# Side-chain replacements in a nanobody against ribosomal protein bS6

The surface covered by this nanobody lay mainly on the β-sheet of bS6, a protein of the bacterial small ribosomal subunit. Leucine, methionine, isoleucine and tryptophan side chains formed a hydrophobic patch there, with charged residues alongside.

Target sequence: MRKFETLLLLSPELSPDAREALLVKLVSIIEKNKGQFTVNHWGMRDLAYPVQKHMRGYYVLLEYTTYPNIIEELERIIRITNGIFKFMTIKLEEHIEEKQLEEVV

Starting nanobody sequence: QVQLQESGGGLVQAGGSLRLSCTTSGFTYSIKVLSWFRQAPGEEREFVGRIYVGLGETRYADSVKGRFTISRDNAKNTFYLQMNSLKTEDTAVYYCAAQTGPDFDYYWGQGTQVTVSS

Backbone model:
Amino acid sequence: MRKFETLLLLSPELSPDAREALLVKLVSIIEKNKGQFTVNHWGMRDLAYPVQKHMRGYYVLLEYTTYPNIIEELERIIRITNGIFKFMTIKLEEHIEEKQLEEVV
Amino acid sequence: QVQLQESGGGLVQAGGSLRLSCTTSGFTYSIKVLSWFRQAPGEEREFVGRIYVGLGETRYADSVKGRFTISRDNAKNTFYLQMNSLKTEDTAVYYCAAQTGPDFDYYWGQGTQVTVSS
Repeated sequence: MRKFETLLLLSPELSPDAREALLVKLVSIIEKNKGQFTVNHWGMRDLAYPVQKHMRGYYVLLEYTTYPNIIEELERIIRITNGIFKFMTIKLEEHIEEKQLEEVV
Repeated sequence: QVQLQESGGGLVQAGGSLRLSCTTSGFTYSIKVLSWFRQAPGEEREFVGRIYVGLGETRYADSVKGRFTISRDNAKNTFYLQMNSLKTEDTAVYYCAAQTGPDFDYYWGQGTQVTVSS
């Protein structure tokens, strides 16, 4: 397993219960695949530009372990989930794989 | 070719400030995140902070929260680490690292030395 984090920007219109249900759905994918997770609520923040006509959004940082192939399923679910405006997943640096420069043909 | 180059390191008194720069070039994919790490002699490399480029949000290690700030220039090819209220335990080689592409490619700079004297 490898460590990842996913930063989620959620609709400010979600109730606390709706946010919890959304997050439970996402972390269940991680748990089903024997991963560990931490949910870090950054909370409501003003946005530098409108996102879906909102000037505020609710940020949540998921920190978790999983297999790299599970990321595709997690992100697929994120993309079809109402109330998630944006997200970004990164691999954490514990075992950094260096890439050679690609030759452009 | 992809390059990251840190600059701005040096000697500074405790309580002082220093700004590091990370100049980026040659990336085929847009940079997703720019992170700063540091490594003191005989220690493991540790996370300092990162900027989530597309979202504009930042995250910091607890040891530097409130003292360090990450930002980006208007040309989008240089990232900064503003370090305030420096402590002797902040002495380390500081590295910038960028993650890009769909396969989580990671690229590192060569590092810049920061030395904080009492």

Numbering runs sequentially along each chain and follows no antibody scheme. Initially, the binder's CDR2 loop faced target Glu5, Leu7, Trp42 and their neighbours, while CDR1 and CDR3 met the target strand carrying Thr89, Ile90 and Lys91.

Each variant was made from the best design so far, called the template, and compared with it. All structures and binding effects, however plausible, were computed rather than measured.

## Arg59Tyr

The Arg59Tyr variant was inferior by the score. In CDR2, the arginine had formed salt bridges with target Glu5 and Glu63 while resting against Trp42 and Leu61. Tyrosine kept the packing but lost both bridges, suggesting that the positive charge mattered.

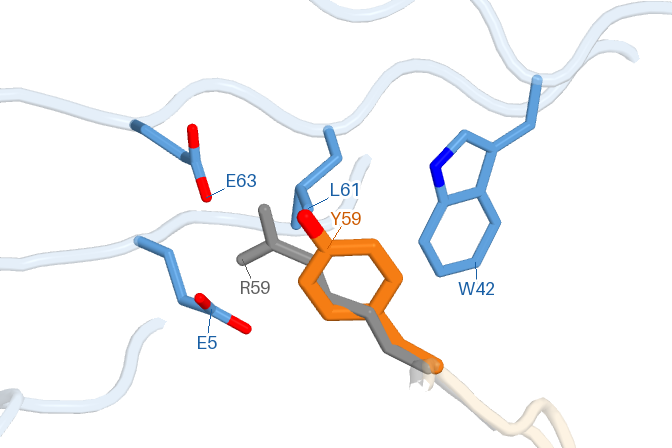
Arg59Tyr, with the old side chain in gray, the new one in orange, and target Glu5, Trp42, Leu61 and Glu63 in blue. These views use one predicted model apiece and draw its polar contacts as dashes; only those that persist from model to model count as bonds in the text.

## Tyr52Met/Tyr106Phe

Tyr52Met/Tyr106Phe had a strongly negative predicted effect. Binder Tyr52 had hydrogen-bonded to target Glu5 and covered Leu7 and Met88, while Tyr106 in CDR3 had touched target Glu93. Both replacements removed a hydroxyl, but the variant could not be placed reliably on the target, and neither could be blamed alone.

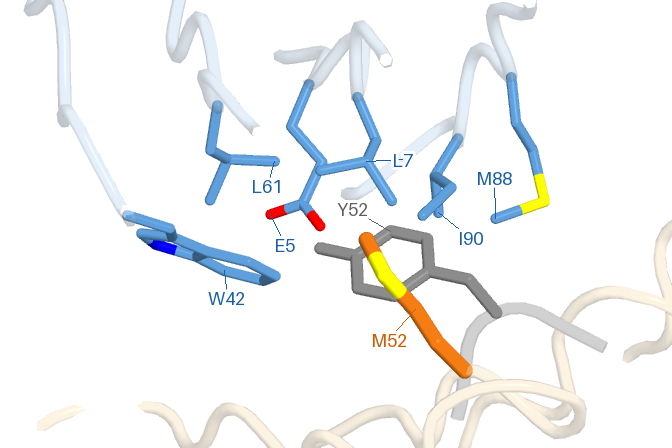
Tyr52Met among target Glu5, Leu7, Met88 and Ile90.

## Gln99Phe

By the score, Gln99Phe in CDR3 was far inferior. The glutamine had lain against target Ile90 and hydrogen-bonded to the backbone of Lys91. Phenylalanine cannot make that bond and may have been too bulky, although no dependable binding arrangement emerged to confirm this.

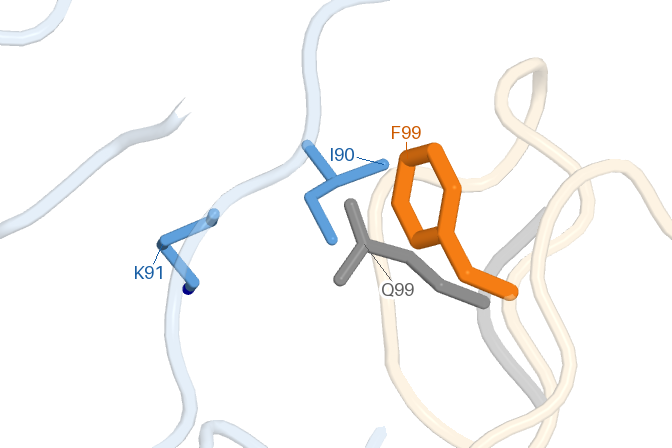
Gln99Phe, overlaid on the template's pose, beside target Ile90 and Lys91.

## Val33Ser/Pro102Tyr

The predicted effect of Val33Ser/Pro102Tyr was positive, and this variant became the template. Serine in CDR1 touched target Ile90 as valine had, and neither proline nor tyrosine at CDR3 position 102 held a steady contact. Nearby, binder Lys32 and Tyr52 gained packing against Ile90, while Phe104 traded Ile90 for target Ile71. The loops may have settled differently, but the contacts did not clearly explain the gain or assign it to either replacement.

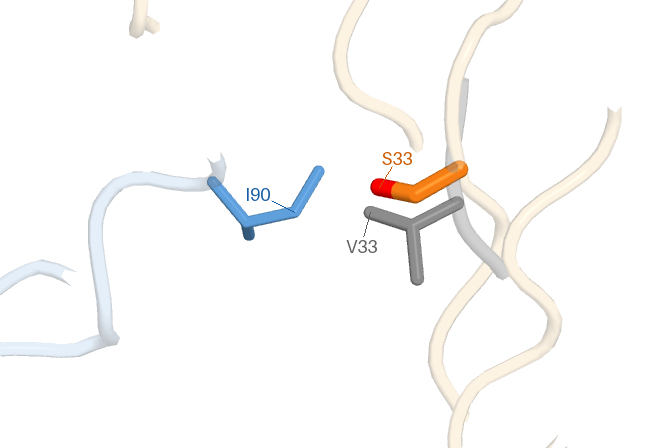
Val33Ser next to target Ile90.

## Lys32Arg/Phe104Tyr

Lys32Arg/Phe104Tyr scored as inferior to the new template. In CDR1, arginine reproduced lysine's contacts with target Met88, Ile90 and the Thr89 backbone. In CDR3, tyrosine kept target Thr89 and Lys91 but lost Phe4 and Ile71. Its hydroxyl may have suited those hydrophobic residues poorly, though this replacement was not tested alone.

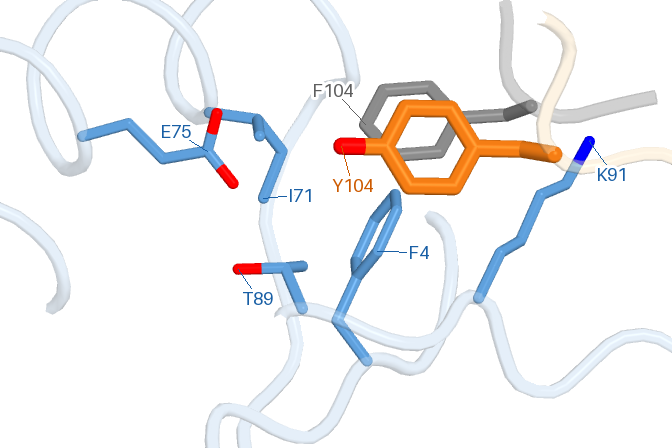
Phe104Tyr with target Phe4, Ile71, Glu75, Thr89 and Lys91.

## Arg59Ile

Arg59Ile produced a large negative predicted effect. Isoleucine still touched target Trp42, but gave up Leu61 and the salt bridges to Glu5 and Glu63. Together with the tyrosine result, this implied that the site favored a side chain with both length and positive charge.

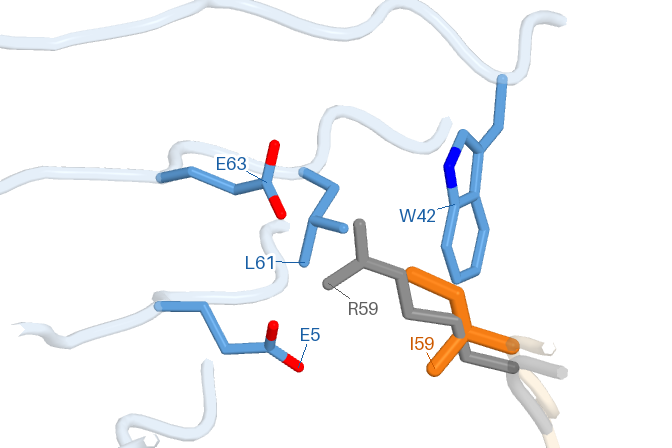
Arg59Ile facing target Glu5, Trp42, Leu61 and Glu63.

## Tyr52His/Leu55Tyr

The CDR2 pair Tyr52His/Leu55Tyr was far inferior by the score. Binder Tyr52 had linked target Glu5 with the hydrophobic patch, and Leu55 had leaned on target Leu7 and Lys86. Histidine may have been too short, or the new tyrosine too large, but the modelled complex was too uncertain to tell.

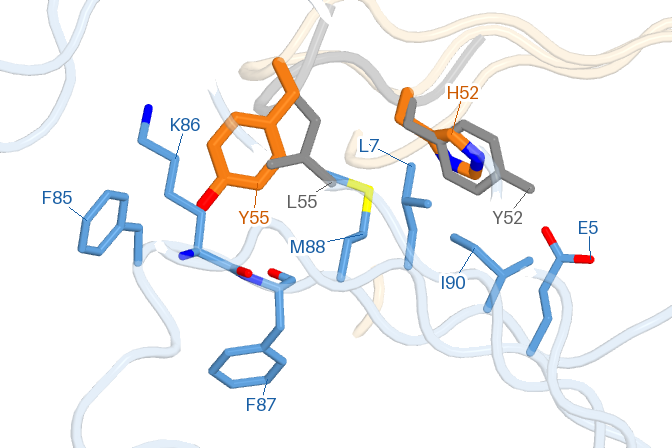
Tyr52His/Leu55Tyr, superimposed on the template's pose, near target Glu5, Leu7, Lys86 and Met88.

## Glu57Met

Glu57Met proved superior by the score and was carried forward. This CDR2 glutamate had formed a salt bridge with target Arg45 and touched target Tyr59. Methionine gave up the bridge, kept Tyr59 and added Leu7 and Trp42. Elsewhere, binder Phe37 and Arg50 reached target Glu97, and the backbone of binder Gly54 bonded to target Lys86. Covering hydrophobic surface with a flexible, nonpolar side chain was probably worth more here than the charge pair.

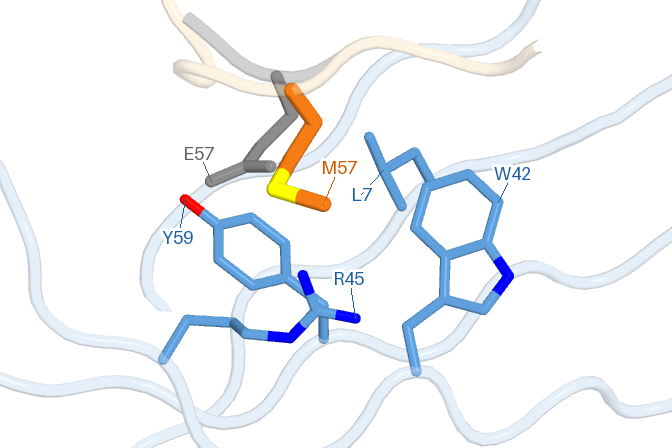
Glu57Met amid target Leu7, Trp42, Arg45 and Tyr59.

## Ser33Leu/Tyr52Arg

For Ser33Leu/Tyr52Arg, the predicted effect was strongly negative. Both original residues had touched target Ile90, and Tyr52 had also met Glu5, Leu7, Trp42 and Met88. No trustworthy placement was found for the variant. Arginine could in principle pair with Glu5, but burying its charge, or fitting the larger leucine, may have been costly.

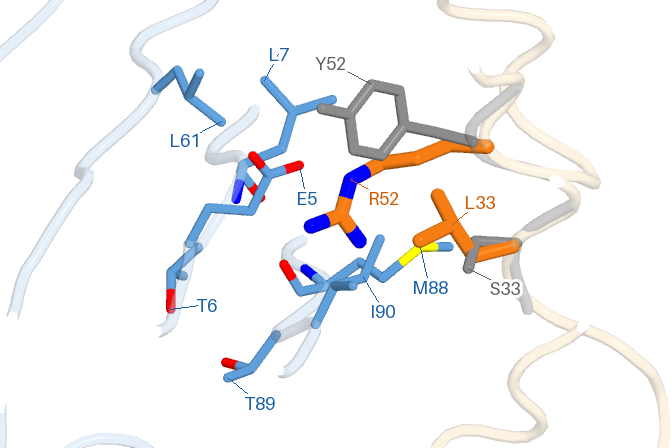
Ser33Leu/Tyr52Arg, laid onto the template's pose, with target Glu5, Leu7, Met88 and Ile90.

## Lys32Trp/Met57Leu

Lys32Trp/Met57Leu came out far inferior by the score. Binder Lys32 had lain along target Met88 and Ile90 and bonded to the Thr89 backbone, while Met57 had covered target Leu7, Trp42 and Tyr59. Tryptophan's bulk or leucine's branching might have spoiled the fit, but the new contacts could not be established.

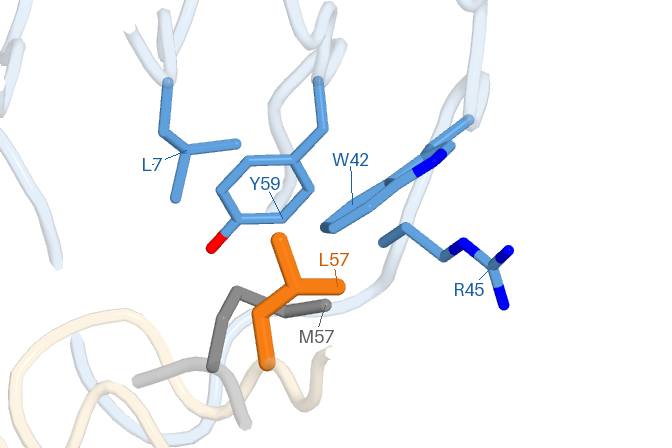
Met57Leu beside target Leu7, Trp42, Arg45 and Tyr59.

## Arg50His

A large negative predicted effect followed Arg50His in CDR2. Arginine had formed salt bridges with target Glu5 and Glu97. Histidine kept the packing against Ile90 but offered only a hydrogen bond to Glu5, probably because it is shorter and mostly neutral. The binder's framework residues Phe37 and Arg45 also lost contacts with the target helix carrying Ile96.

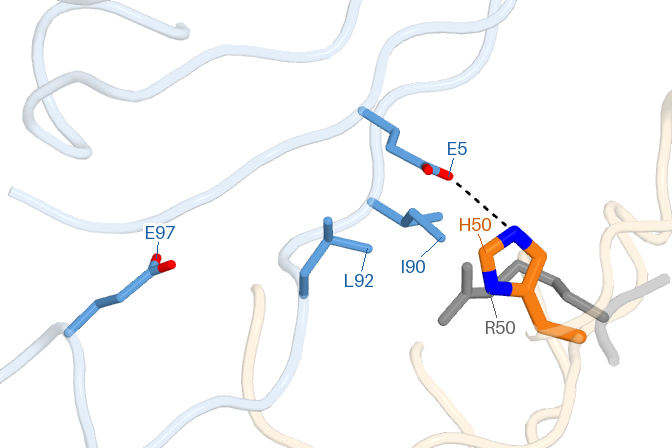
Arg50His with target Glu5, Ile90, Leu92 and Glu97.

## Arg59Tyr/Gln99Gly

Arg59Tyr/Gln99Gly was far inferior to the template by the score. It removed the side chains that had paired with target Glu5 and Glu63 and bonded to the Lys91 backbone, and the binder's position became uncertain. Arg59Tyr had already been unfavorable alone, but on an earlier template, so glycine's share remained unclear.

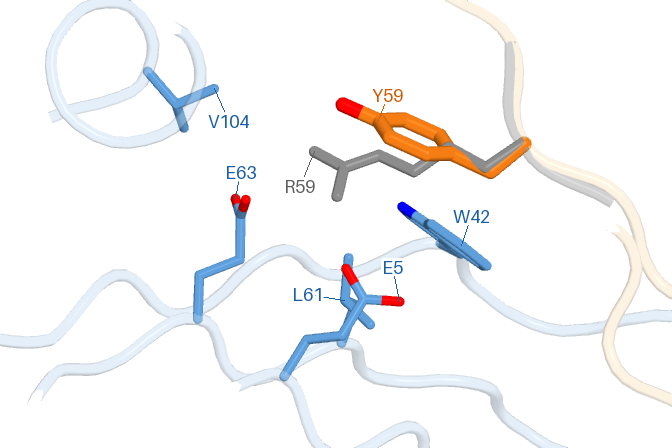
Arg59Tyr, overlaid on the template's pose, near target Glu5, Trp42, Leu61 and Glu63.

## Arg59His/Tyr106Phe

The predicted effect of Arg59His/Tyr106Phe was strongly negative. Histidine retained only target Trp42, losing Leu61 and both salt bridges. Binder Tyr106 had by now been hydrogen-bonding to target Glu97 and the Lys91 backbone as well as touching Glu93, whereas phenylalanine merely grazed Ile90 and Lys91. A new salt bridge from binder Asp105 to Lys91 apparently could not offset these losses.

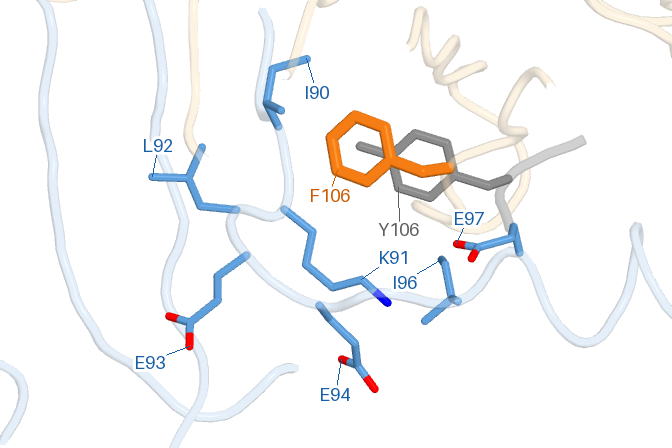
Tyr106Phe alongside target Ile90, Lys91, Glu93 and Glu97.

## Tyr52Arg/Leu55Glu

By the score, Tyr52Arg/Leu55Glu was far inferior. Both original side chains had covered target Leu7 and Met88. Placing two charges over that nonpolar surface was plausibly unfavorable, though the variant yielded no reliable complex to inspect.

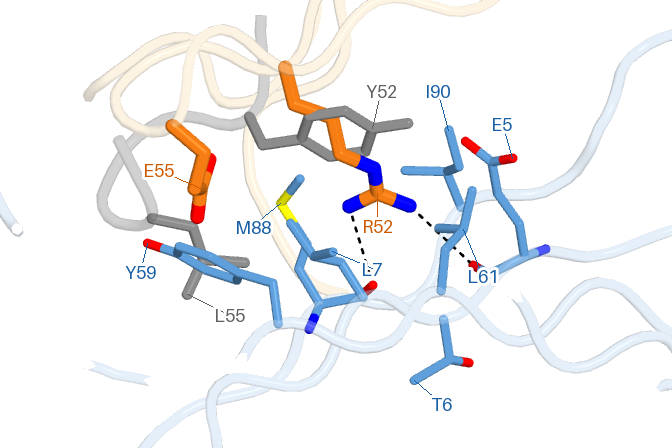
Tyr52Arg/Leu55Glu with target Glu5, Leu7, Tyr59 and Met88.

## Gly56Gln/Phe104Glu

Gly56Gln/Phe104Glu had a positive predicted effect and became the template. In CDR2, glycine had made no lasting contact, whereas glutamine reached a target loop, packing against Leu47 and Tyr49 and hydrogen-bonding to the backbone of Ala48 and Tyr49. An amide suits exposed backbone because it can both donate and accept hydrogen bonds.

Binder Glu104 only brushed target Lys91, giving up phenylalanine's contacts with Phe4, Ile71 and Thr89, and binder Lys32 lost its bond to Thr89. However, binder Tyr102 gained target Ile71 and Glu75, perhaps compensating. The new loop contacts offered a likely explanation for the gain, but the two replacements were not separated.

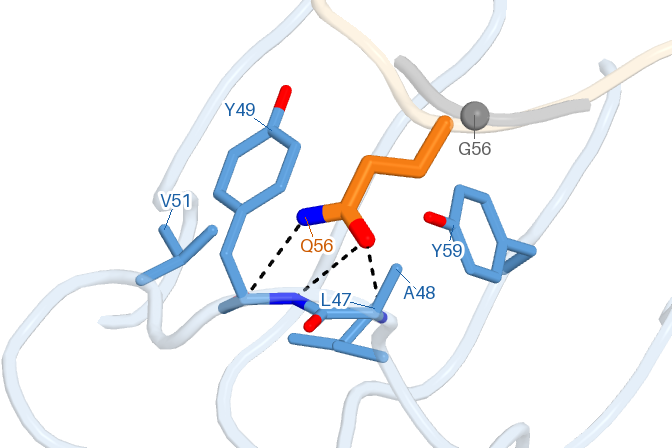
Gly56Gln beside target Leu47, Ala48, Tyr49 and Val51.

## Gln56Gly/Tyr102Ser

Gln56Gly/Tyr102Ser was inferior by the score. Restoring glycine erased the contacts with target Leu47, Ala48 and Tyr49. Binder Ser102 kept target Thr89, hydrogen-bonded to Glu75 and made a backbone-to-backbone bond with Lys91, but lost Ile71. The result was consistent with a useful role for Gln56, Tyr102 or both.

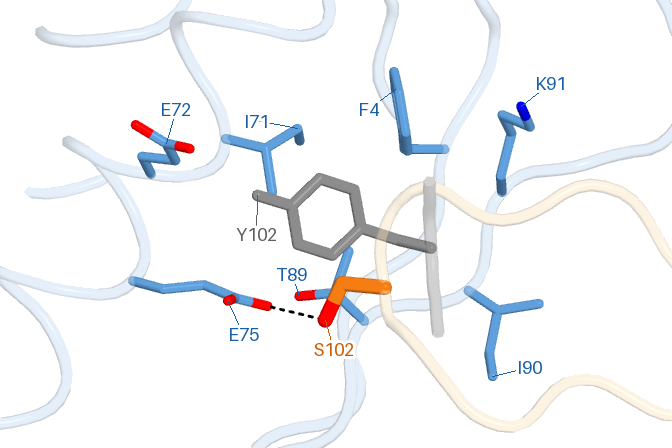
Tyr102Ser near target Ile71, Glu75, Thr89 and Lys91.

## The resulting design

The best design was the Gly56Gln/Phe104Glu variant, which carried Val33Ser/Gly56Gln/Glu57Met/Pro102Tyr/Phe104Glu in all. It was far superior to the starting nanobody by the score, and its interface was predicted with confidence.

Final sequence: QVQLQESGGGLVQAGGSLRLSCTTSGFTYSIKSLSWFRQAPGEEREFVGRIYVGLQMTRYADSVKGRFTISRDNAKNTFYLQMNSLKTEDTAVYYCAAQTGYDEDYYWGQGTQVTVSS

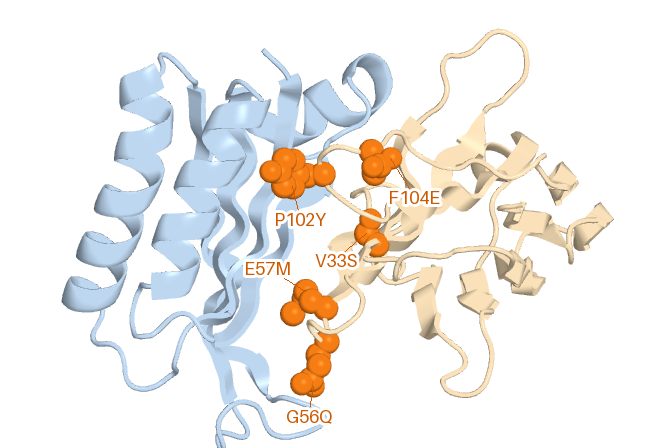
The final complex, with the target in pale blue, the binder in pale orange and the side chains that differ from the start as orange spheres.

## What the predictions favored

CDR2 carried much of the interface. The predictions favored long, positive side chains at binder positions 50 and 59, where arginines paired with target Glu5, Glu63 and Glu97. Over the hydrophobic patch around target Leu7, they favored binder Tyr52, which also bonded to Glu5, together with nonpolar Leu55 and Met57. Methionine at 57 was the only improvement isolated as a single replacement.

Around this core, the preferred binder had Gln56 against the backbone of the target loop, a small serine at 33 and an aromatic Tyr102 near target Ile71, although each arrived with another replacement. Binder Gln99 and Tyr106 supplied hydrogen bonds to the target's Lys91 backbone. Position 104 did not need a ring in the final setting.

The predictions argued against removing the charge at binder position 50 or 59 and against putting phenylalanine at 99. Less directly, since the evidence came from paired replacements, they also disfavored changing Lys32 or Tyr52, placing a charge or a large ring at 55, and removing the hydroxyl of Tyr106.